# Side-chain preferences at a minibinder interface with L-fuculose phosphate aldolase

A single phenylalanine stands among the leucines and isoleucines of a helical, lysine-edged patch on L-fuculose phosphate aldolase from Methanocaldococcus jannaschii. Variants of an 89-residue minibinder were compared at this site. All structures and binding effects described here were computed, and none was measured.

Target sequence: MDKKQFIKICRKLYDRKYVVGSGGNVSVKEGDKIYLTPTGSILGFLKEDDIAEMDLDGNVIKGKPTSEKNLHLMIYRKRNDINAIIHTHSLISTFLSTINKEIELLTPEGKIFLKKIGYVDYYEAGSLKLAEETAKRDEDVIILKNHGVVCLGKDLIDAYIKVEVLEEQAKLTLLNLLVKK

Starting binder: GVDLKKFREKLSEAFAESPEARREVVKEGLKELDESNPSVEEFEETAEEMVIAILEVHREQPEVPPEDVEELVQQLEDYSREYQERKAQ

Here is the predicted structure of the unmutated complex.
Amino acid sequence: MDKKQFIKICRKLYDRKYVVGSGGNVSVKEGDKIYLTPTGSILGFLKEDDIAEMDLDGNVIKGKPTSEKNLHLMIYRKRNDINAIIHTHSLISTFLSTINKEIELLTPEGKIFLKKIGYVDYYEAGSLKLAEETAKRDEDVIILKNHGVVCLGKDLIDAYIKVEVLEEQAKLTLLNLLVKK
Amino acid sequence: GVDLKKFREKLSEAFAESPEARREVVKEGLKELDESNPSVEEFEETAEEMVIAILEVHREQPEVPPEDVEELVQQLEDYSREYQERKAQ
Repeated sequence: MDKKQFIKICRKLYDRKYVVGSGGNVSVKEGDKIYLTPTGSILGFLKEDDIAEMDLDGNVIKGKPTSEKNLHLMIYRKRNDINAIIHTHSLISTFLSTINKEIELLTPEGKIFLKKIGYVDYYEAGSLKLAEETAKRDEDVIILKNHGVVCLGKDLIDAYIKVEVLEEQAKLTLLNLLVKK
Repeated sequence: GVDLKKFREKLSEAFAESPEARREVVKEGLKELDESNPSVEEFEETAEEMVIAILEVHREQPEVPPEDVEELVQQLEDYSREYQERKAQ
């Protein structure tokens, strides 16, 4: 697992303000092992040795994984095509979900990279119910209403691209609210 | 246009004060923007930046109900629609 890339992506998420404070979490699956951001971490401050580890049975191997570890685990168990998961609190995407406004795919990049956006009702952060309902989704981009977003990728770069593109679609959707009658 | 840094500072103070203070800061910002006589496109771009500032301030003061934030965004949306209508005449 490329730990330098993992840390670089976490820092990028923080610097671009997709997460604030100790919000958000990232994981990568390689073989039967899951590498995760630790609970309570600030993504912009992580070092390689801070990366937590667990197996696909849910046994913690190293550190203290994110409080959303079950969300990540359940998705990996259902999706063999997914090897990276990024959960953020993207500002505009989250706001639109609180007002029940669906994000529109307004550019070719949105349609190509995101394809379809899934939605999950509000459930308490870290709960098994949130993990179960999210893992039922077939989409690679999932809005957690009143909470944040989850972007799935075949690798970490693929997941990260979806985070960026999604928030750009959300920004364009917000602009449309301001211009349409 | 609008001094977005100053707008954000006033908004942060108003969020801690009252719903009326928040509405007044948004109203003042919209008036300042309107008086700069922007194109419709310029108005919309600046209004979007004002909404983003509102969301950023709210993220720092999450005890403020989401409904109060929705009201401020609606205020901007309503003004933007009225501005478009005025410029189309």

The starting binder met the target through helices 3 and 4. Each variant was made from, and compared with, the baseline, meaning the best design up to that point.

## The acidic positions of helices 3 and 4

With p.Glu48Ser + p.Glu70Phe in place, the binder was predicted to underperform the baseline. Glu48 had rested against target Lys171, Leu175 and Leu178, and Glu70 against target Ile99. The variant could not be placed reliably on the target, so contacts offered no explanation.

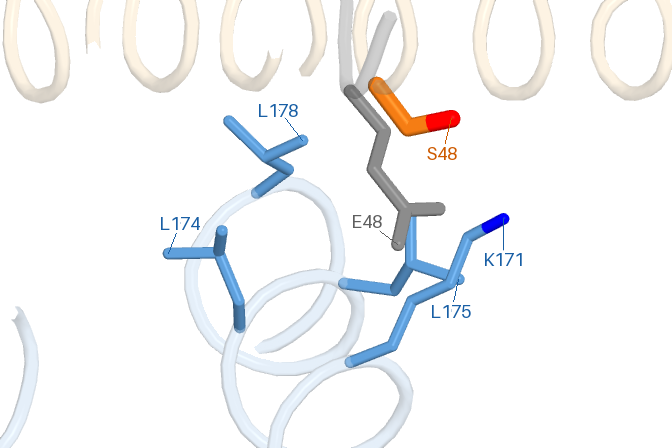
The p.Glu48Ser site, with the old side chain gray, the new one orange, and target Lys171, Leu174, Leu175 and Leu178 blue. These views use one predicted model apiece and draw its polar contacts as dashes; some don't hold up in repeat predictions, and the text doesn't count them.

For p.Leu76Ile + p.Glu77Ile, predicted binding rose sharply, and both mutations were carried forward. Position 76 still only grazed target Leu178, whereas Ile77 added that leucine to the glutamate's contact with target Leu177. Binder Ala47 also reached Leu178, and Arg81 hydrogen-bonded to the Leu177 backbone. Replacing a carboxylate beside leucines with hydrocarbon plausibly helped, although neither mutation was tested alone.

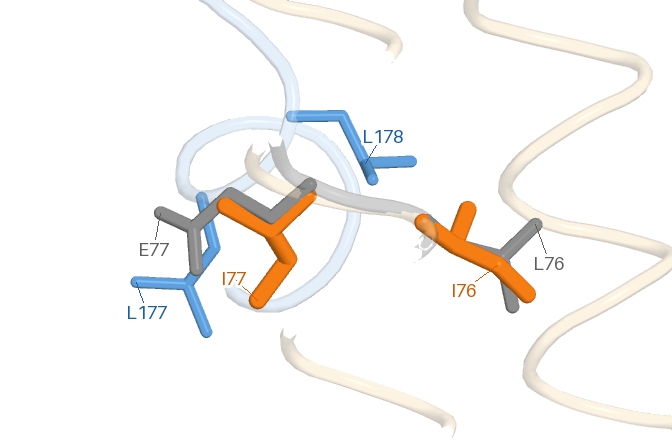
Mutations p.Leu76Ile + p.Glu77Ile beside target Leu177 and Leu178.

Between the baseline and p.Glu56Met + p.Glu70Tyr + p.Ile76Met, the better predicted binder was the baseline, by far. Met56 reached target Lys17, Tyr70 exchanged target Ile99 for Phe95 and a hydrogen bond to Thr98, and Met76 remained peripheral. However, binder Ile77 lost target Leu177, and binder Arg8 came near the similarly charged Lys17. These costs may have outweighed the new contacts.

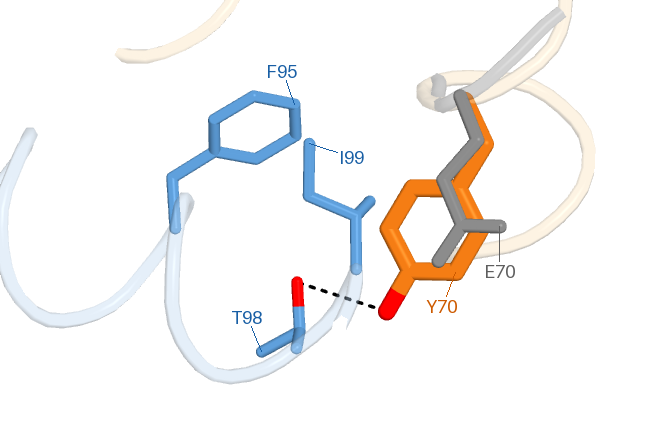
Mutation p.Glu70Tyr with target Phe95, Thr98 and Ile99.

Carrying p.Glu48Met + p.Arg81Asn, the modelled binder probably fell short of the baseline. Met48 kept the glutamate's packing partners but lacked its hydrogen bond to the target Leu175 backbone. The shorter Asn81 still touched target Lys180 but no longer bonded to Leu177. Binder Ala47 and Ile52 also lost their packing, leaving several possible causes.

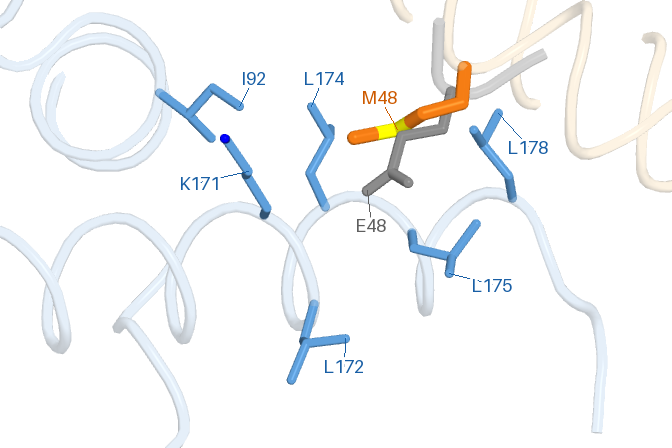
Mutation p.Glu48Met amid target Ile92, Lys171, Leu174, Leu175 and Leu178.

With p.Glu44Ile + p.Val51Ile + p.Glu70Lys, computed binding went up, and this variant became the baseline. Ile44 shifted from target Val179 to Leu175 and Leu178, while Ile51 extended from target Leu174 to touch Leu178 too. Lys70 retained target Ile99 and added packing and a backbone hydrogen bond at Thr98. Both fuller coverage of the leucines and the new bond could have contributed.

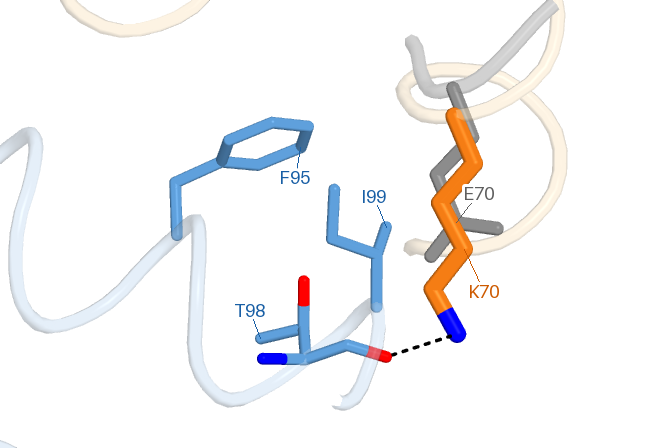
Mutation p.Glu70Lys near target Phe95, Thr98 and Ile99.

## Hydrogen bonds at the rim

Of the baseline and p.Gln84Val, neither was predicted to bind appreciably better, so glutamine stayed. On helix 4, Gln84 had hydrogen-bonded to the backbone of target Leu178 and Lys180. Valine, whose side chain cannot do so, merely brushed Leu178 and Val179. Binder Arg81 gained bonds to the glutamine's former partners, which may have compensated.

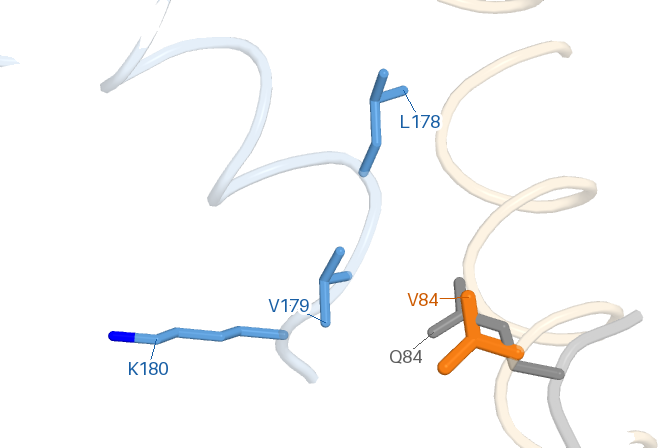
Mutation p.Gln84Val beside target Leu178, Val179 and Lys180.

With p.Arg81His in place, the binder was predicted to outbind the baseline, and the histidine was kept. Both residues hydrogen-bonded to the target Leu177 backbone, but arginine had held its positive charge near target Lys181. Histidine, usually neutral, lay against target Lys180, suggesting that it relieved repulsion while preserving the bond.

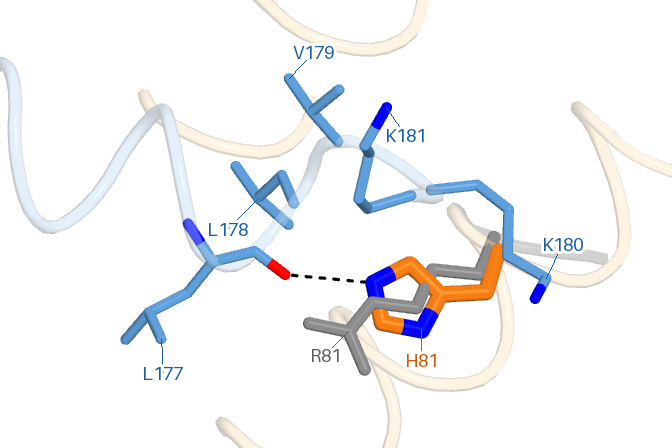
Mutation p.Arg81His alongside target residues Leu177 to Lys181.

For p.Leu55Met + p.Arg59Trp + p.His81Glu, predicted binding fell steeply. Met55 added target Ile92 and Leu174 to the leucine's contacts with Leu91 and Phe95. Trp59 settled against target His89 and Thr94, giving up the arginine's packing on Val20 and Leu91 and its bond to the Lys17 backbone. Glu81 lacked the bond to target Leu177, and binder Glu48 and Lys70 lost their backbone bonds too. Broader packing apparently could not replace these polar anchors, though no single mutation could be blamed.

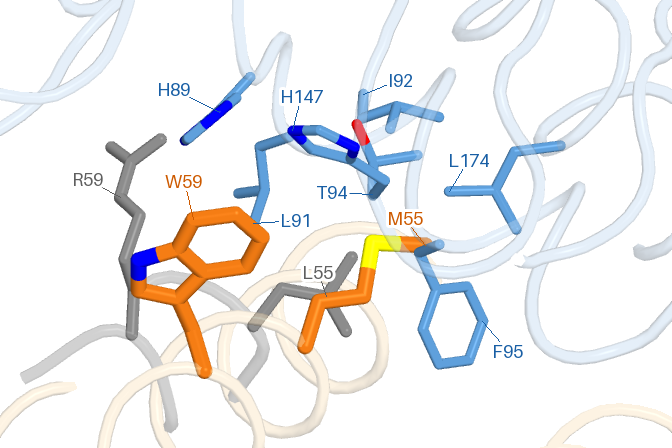
Mutations p.Leu55Met + p.Arg59Trp with target His89, Leu91, Ile92, Thr94, Phe95 and Leu174.

## Helix 3 against the hydrophobic patch

Between the baseline and p.Glu48Met alone, the prediction favored neither, and Glu48 remained. Methionine kept target Lys171, Leu174 and Leu178 but lost both packing and the hydrogen bond at Leu175. This tolerance hinted that Asn81 lay behind the earlier probable decline, although the baseline had since changed.

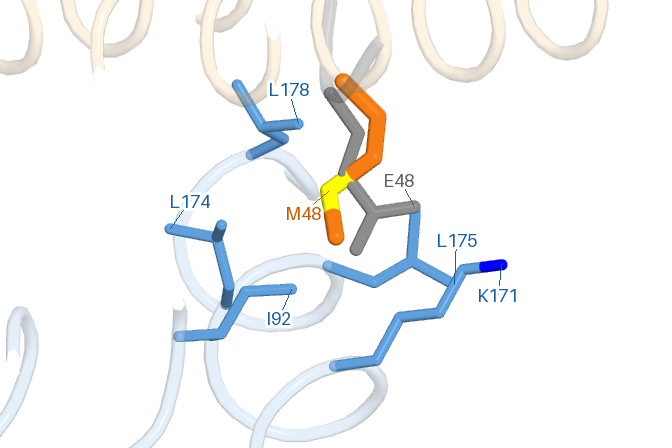
Mutation p.Glu48Met facing target Ile92, Lys171, Leu174, Leu175 and Leu178.

Bearing p.Ile44Val, the binder was expected to match the baseline, which was retained. Isoleucine had spanned target Leu175, Leu178 and Val179, while valine, one carbon smaller, reached only Leu175. A new salt bridge between binder Glu49 and target Lys171 perhaps made up the difference.

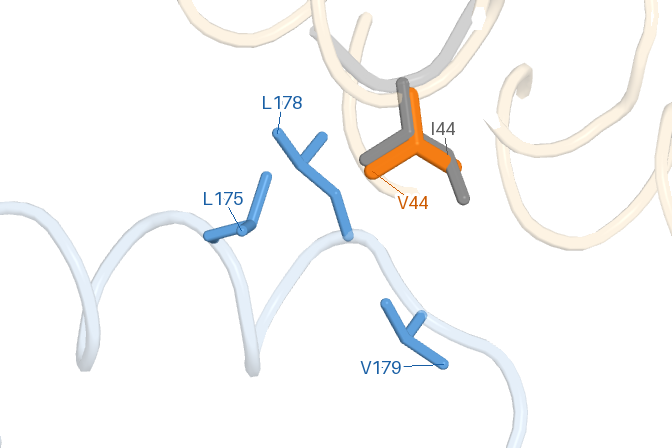
Mutation p.Ile44Val beside target Leu175, Leu178 and Val179.

With p.Ile44Met + p.Ile51Phe, computed binding dropped markedly. Met44 lost target Leu175, and Phe51 touched the same target Leu174 and Leu178 as isoleucine had. Binder Glu48 formed a salt bridge with target Lys171 but lost packing there and on Leu174, along with its bond to Leu175. The ring may have been too bulky for helix 3 to seat closely.

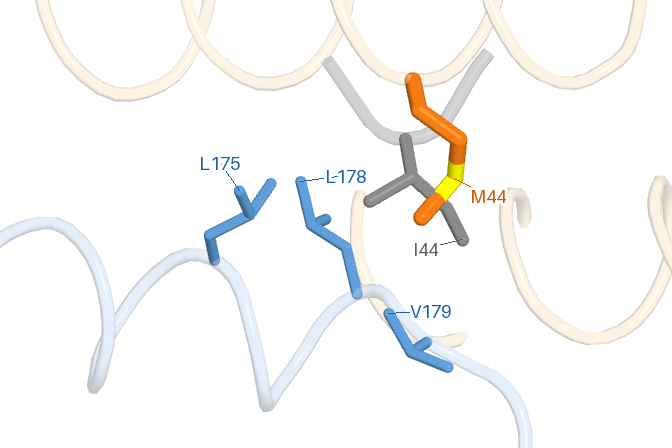
Mutation p.Ile44Met near target Leu175, Leu178 and Val179.

Of the baseline and p.Ile51Trp, the baseline was much the better predicted binder. Tryptophan added target Leu177 to Leu174 and Leu178, but binder Ile44 lost Leu175, and Glu48 lost Leu174 and its backbone bond. This single mutation pointed to a size limit at position 51, where a large ring seemed to gain contact at its neighbors' expense.

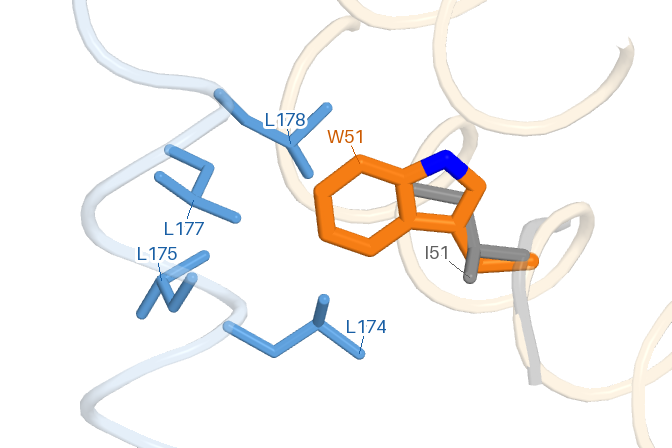
Mutation p.Ile51Trp among target Leu174, Leu175, Leu177 and Leu178.

With p.Glu48Ala in place, the modelled binder roughly equalled the baseline, which again stood. Alanine touched only target Leu175, giving up the hydrogen bond and the packing on Lys171, Leu174 and Leu178, while binder Glu49 paired with Lys171. For all its contacts, Glu48 appeared replaceable.

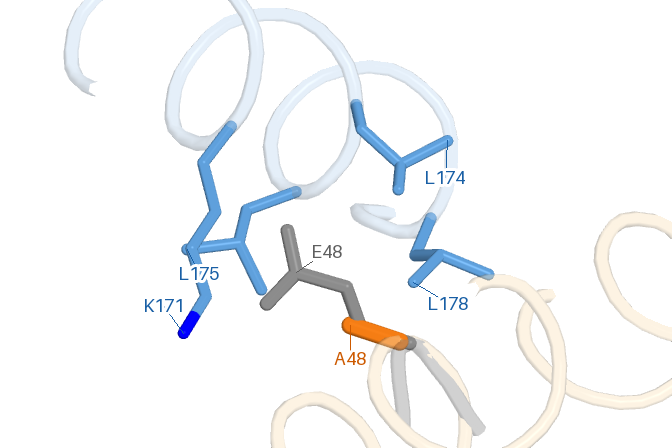
Mutation p.Glu48Ala opposite target Lys171, Leu174, Leu175 and Leu178.

For p.Ile51Trp + p.Lys70Gln + p.Ile77Val, predicted binding went far down. Trp51 again reached target Leu177, as binder Ile44 and Ala47 lost their leucine contacts. Gln70 kept target Ile99 but released Thr98, and Val77 preserved the contact with Leu177. Given its effect alone, the tryptophan could have sufficed to cause the decline.

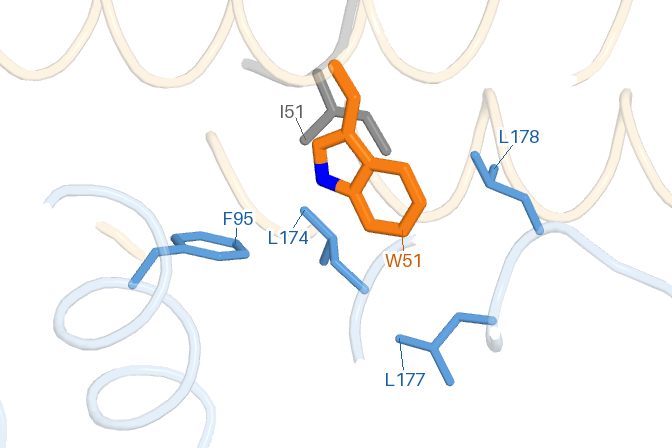
Mutation p.Ile51Trp with target Phe95, Leu174, Leu177 and Leu178.

Between the baseline and p.Ile52Leu, the stronger computed binder was the baseline. Both isomers lay against target Ile92, but with leucine, binder Glu48 lost its hold on target Leu174 and Leu175. Altered branching may have disturbed the fit of the helix. Since Ala48 had shed similar contacts harmlessly, those losses alone did not explain the result.

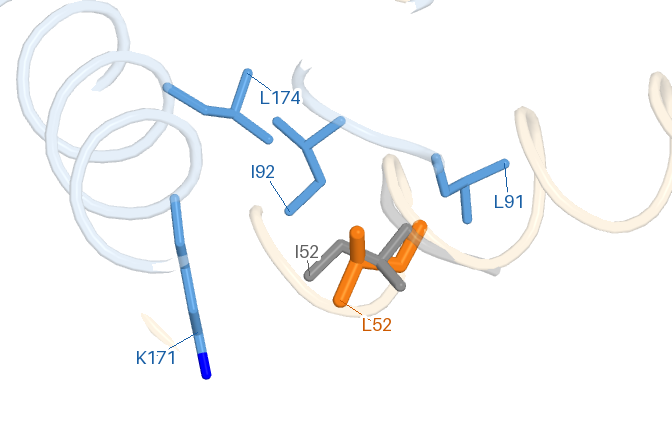
Mutation p.Ile52Leu beside target Leu91, Ile92, Lys171 and Leu174.

## The ends of helix 4

With p.Pro66Ile in place, the binder was predicted to outbind the baseline slightly, and the mutation was carried forward. Proline had made no consistent contact, whereas isoleucine lay against target Phe95 and Thr98. The small gain was consistent with extra nonpolar cover for the aromatic ring.

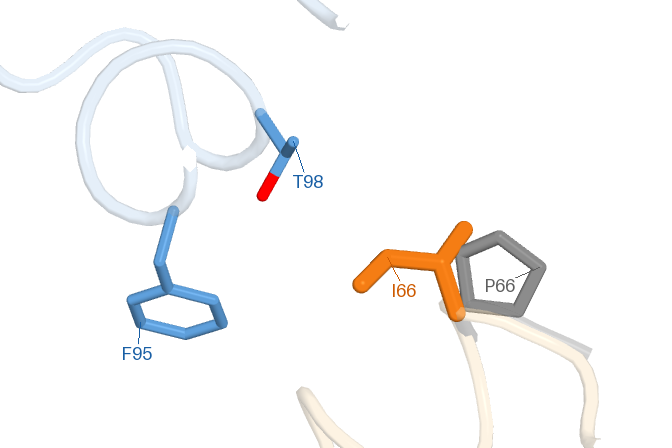
Mutation p.Pro66Ile next to target Phe95 and Thr98.

For p.Ile76Thr + p.Glu85Tyr, predicted binding stayed about level, and neither mutation was retained. Thr76, like isoleucine, scarcely reached target Leu178, and Tyr85 gave up the glutamate's contact with target Lys180. Binder Lys70 gained target Phe95, while binder Arg59 approached the positive charge of target Lys17. These shifts were presumably minor or offsetting.

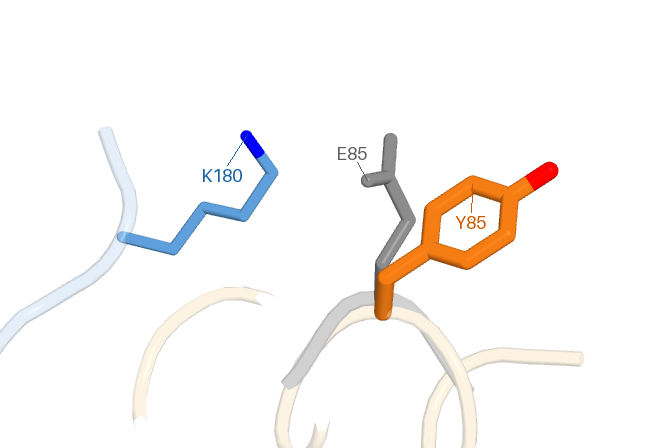
Mutation p.Glu85Tyr with target Lys180.

## The assembled interface

The best design overall carried p.Glu44Ile + p.Val51Ile + p.Pro66Ile + p.Glu70Lys + p.Leu76Ile + p.Glu77Ile + p.Arg81His. It was predicted to bind far better than the starting binder, through a confidently modelled interface.

Final binder: GVDLKKFREKLSEAFAESPEARREVVKEGLKELDESNPSVEEFIETAEEMIIAILEVHREQPEVPIEDVKELVQQIIDYSHEYQERKAQ

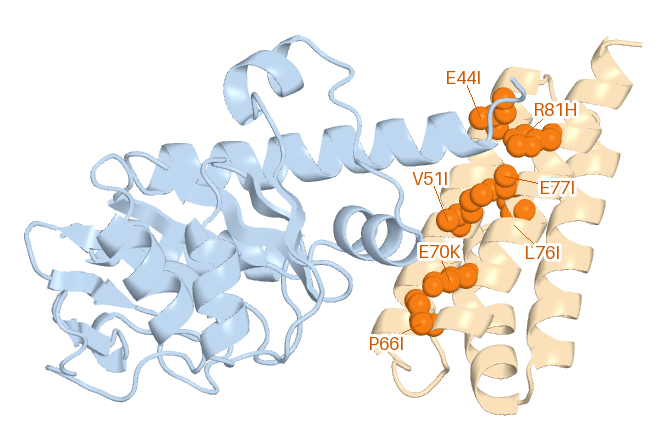
The whole final complex, with the target pale blue, the binder pale orange and side chains that differ from the start as orange spheres.

Taken together, the predictions favored medium-sized aliphatic side chains over the target's hydrophobic helices. Binder Ile44, Ile51 and Ile77 covered the target stretch from Leu174 to Val179, while binder Ile52, Leu55, Ile66 and Val73 covered target Leu91, Ile92 and Phe95. Around this core, the favored design hydrogen-bonded to the target backbone through Arg59, Lys70, Ser80, His81 and Gln84, with histidine preferred to arginine beside the target's terminal lysines. There was latitude for valine at binder positions 44 and 84, alanine or methionine at 48, and threonine at 76 together with tyrosine at 85.

The predictions disfavored leucine at binder position 52 and, most clearly, aromatic bulk at 51. Aromatic residues at 59 or 70, and residues at 81 that lost the backbone bond, appeared only in poorer combinations, so the case against them was less direct. Overall, the computed preference was for compact hydrophobic side chains that fitted without displacing their neighbors, bordered by polar groups that reached the backbone without bringing positive charge against the target's lysines.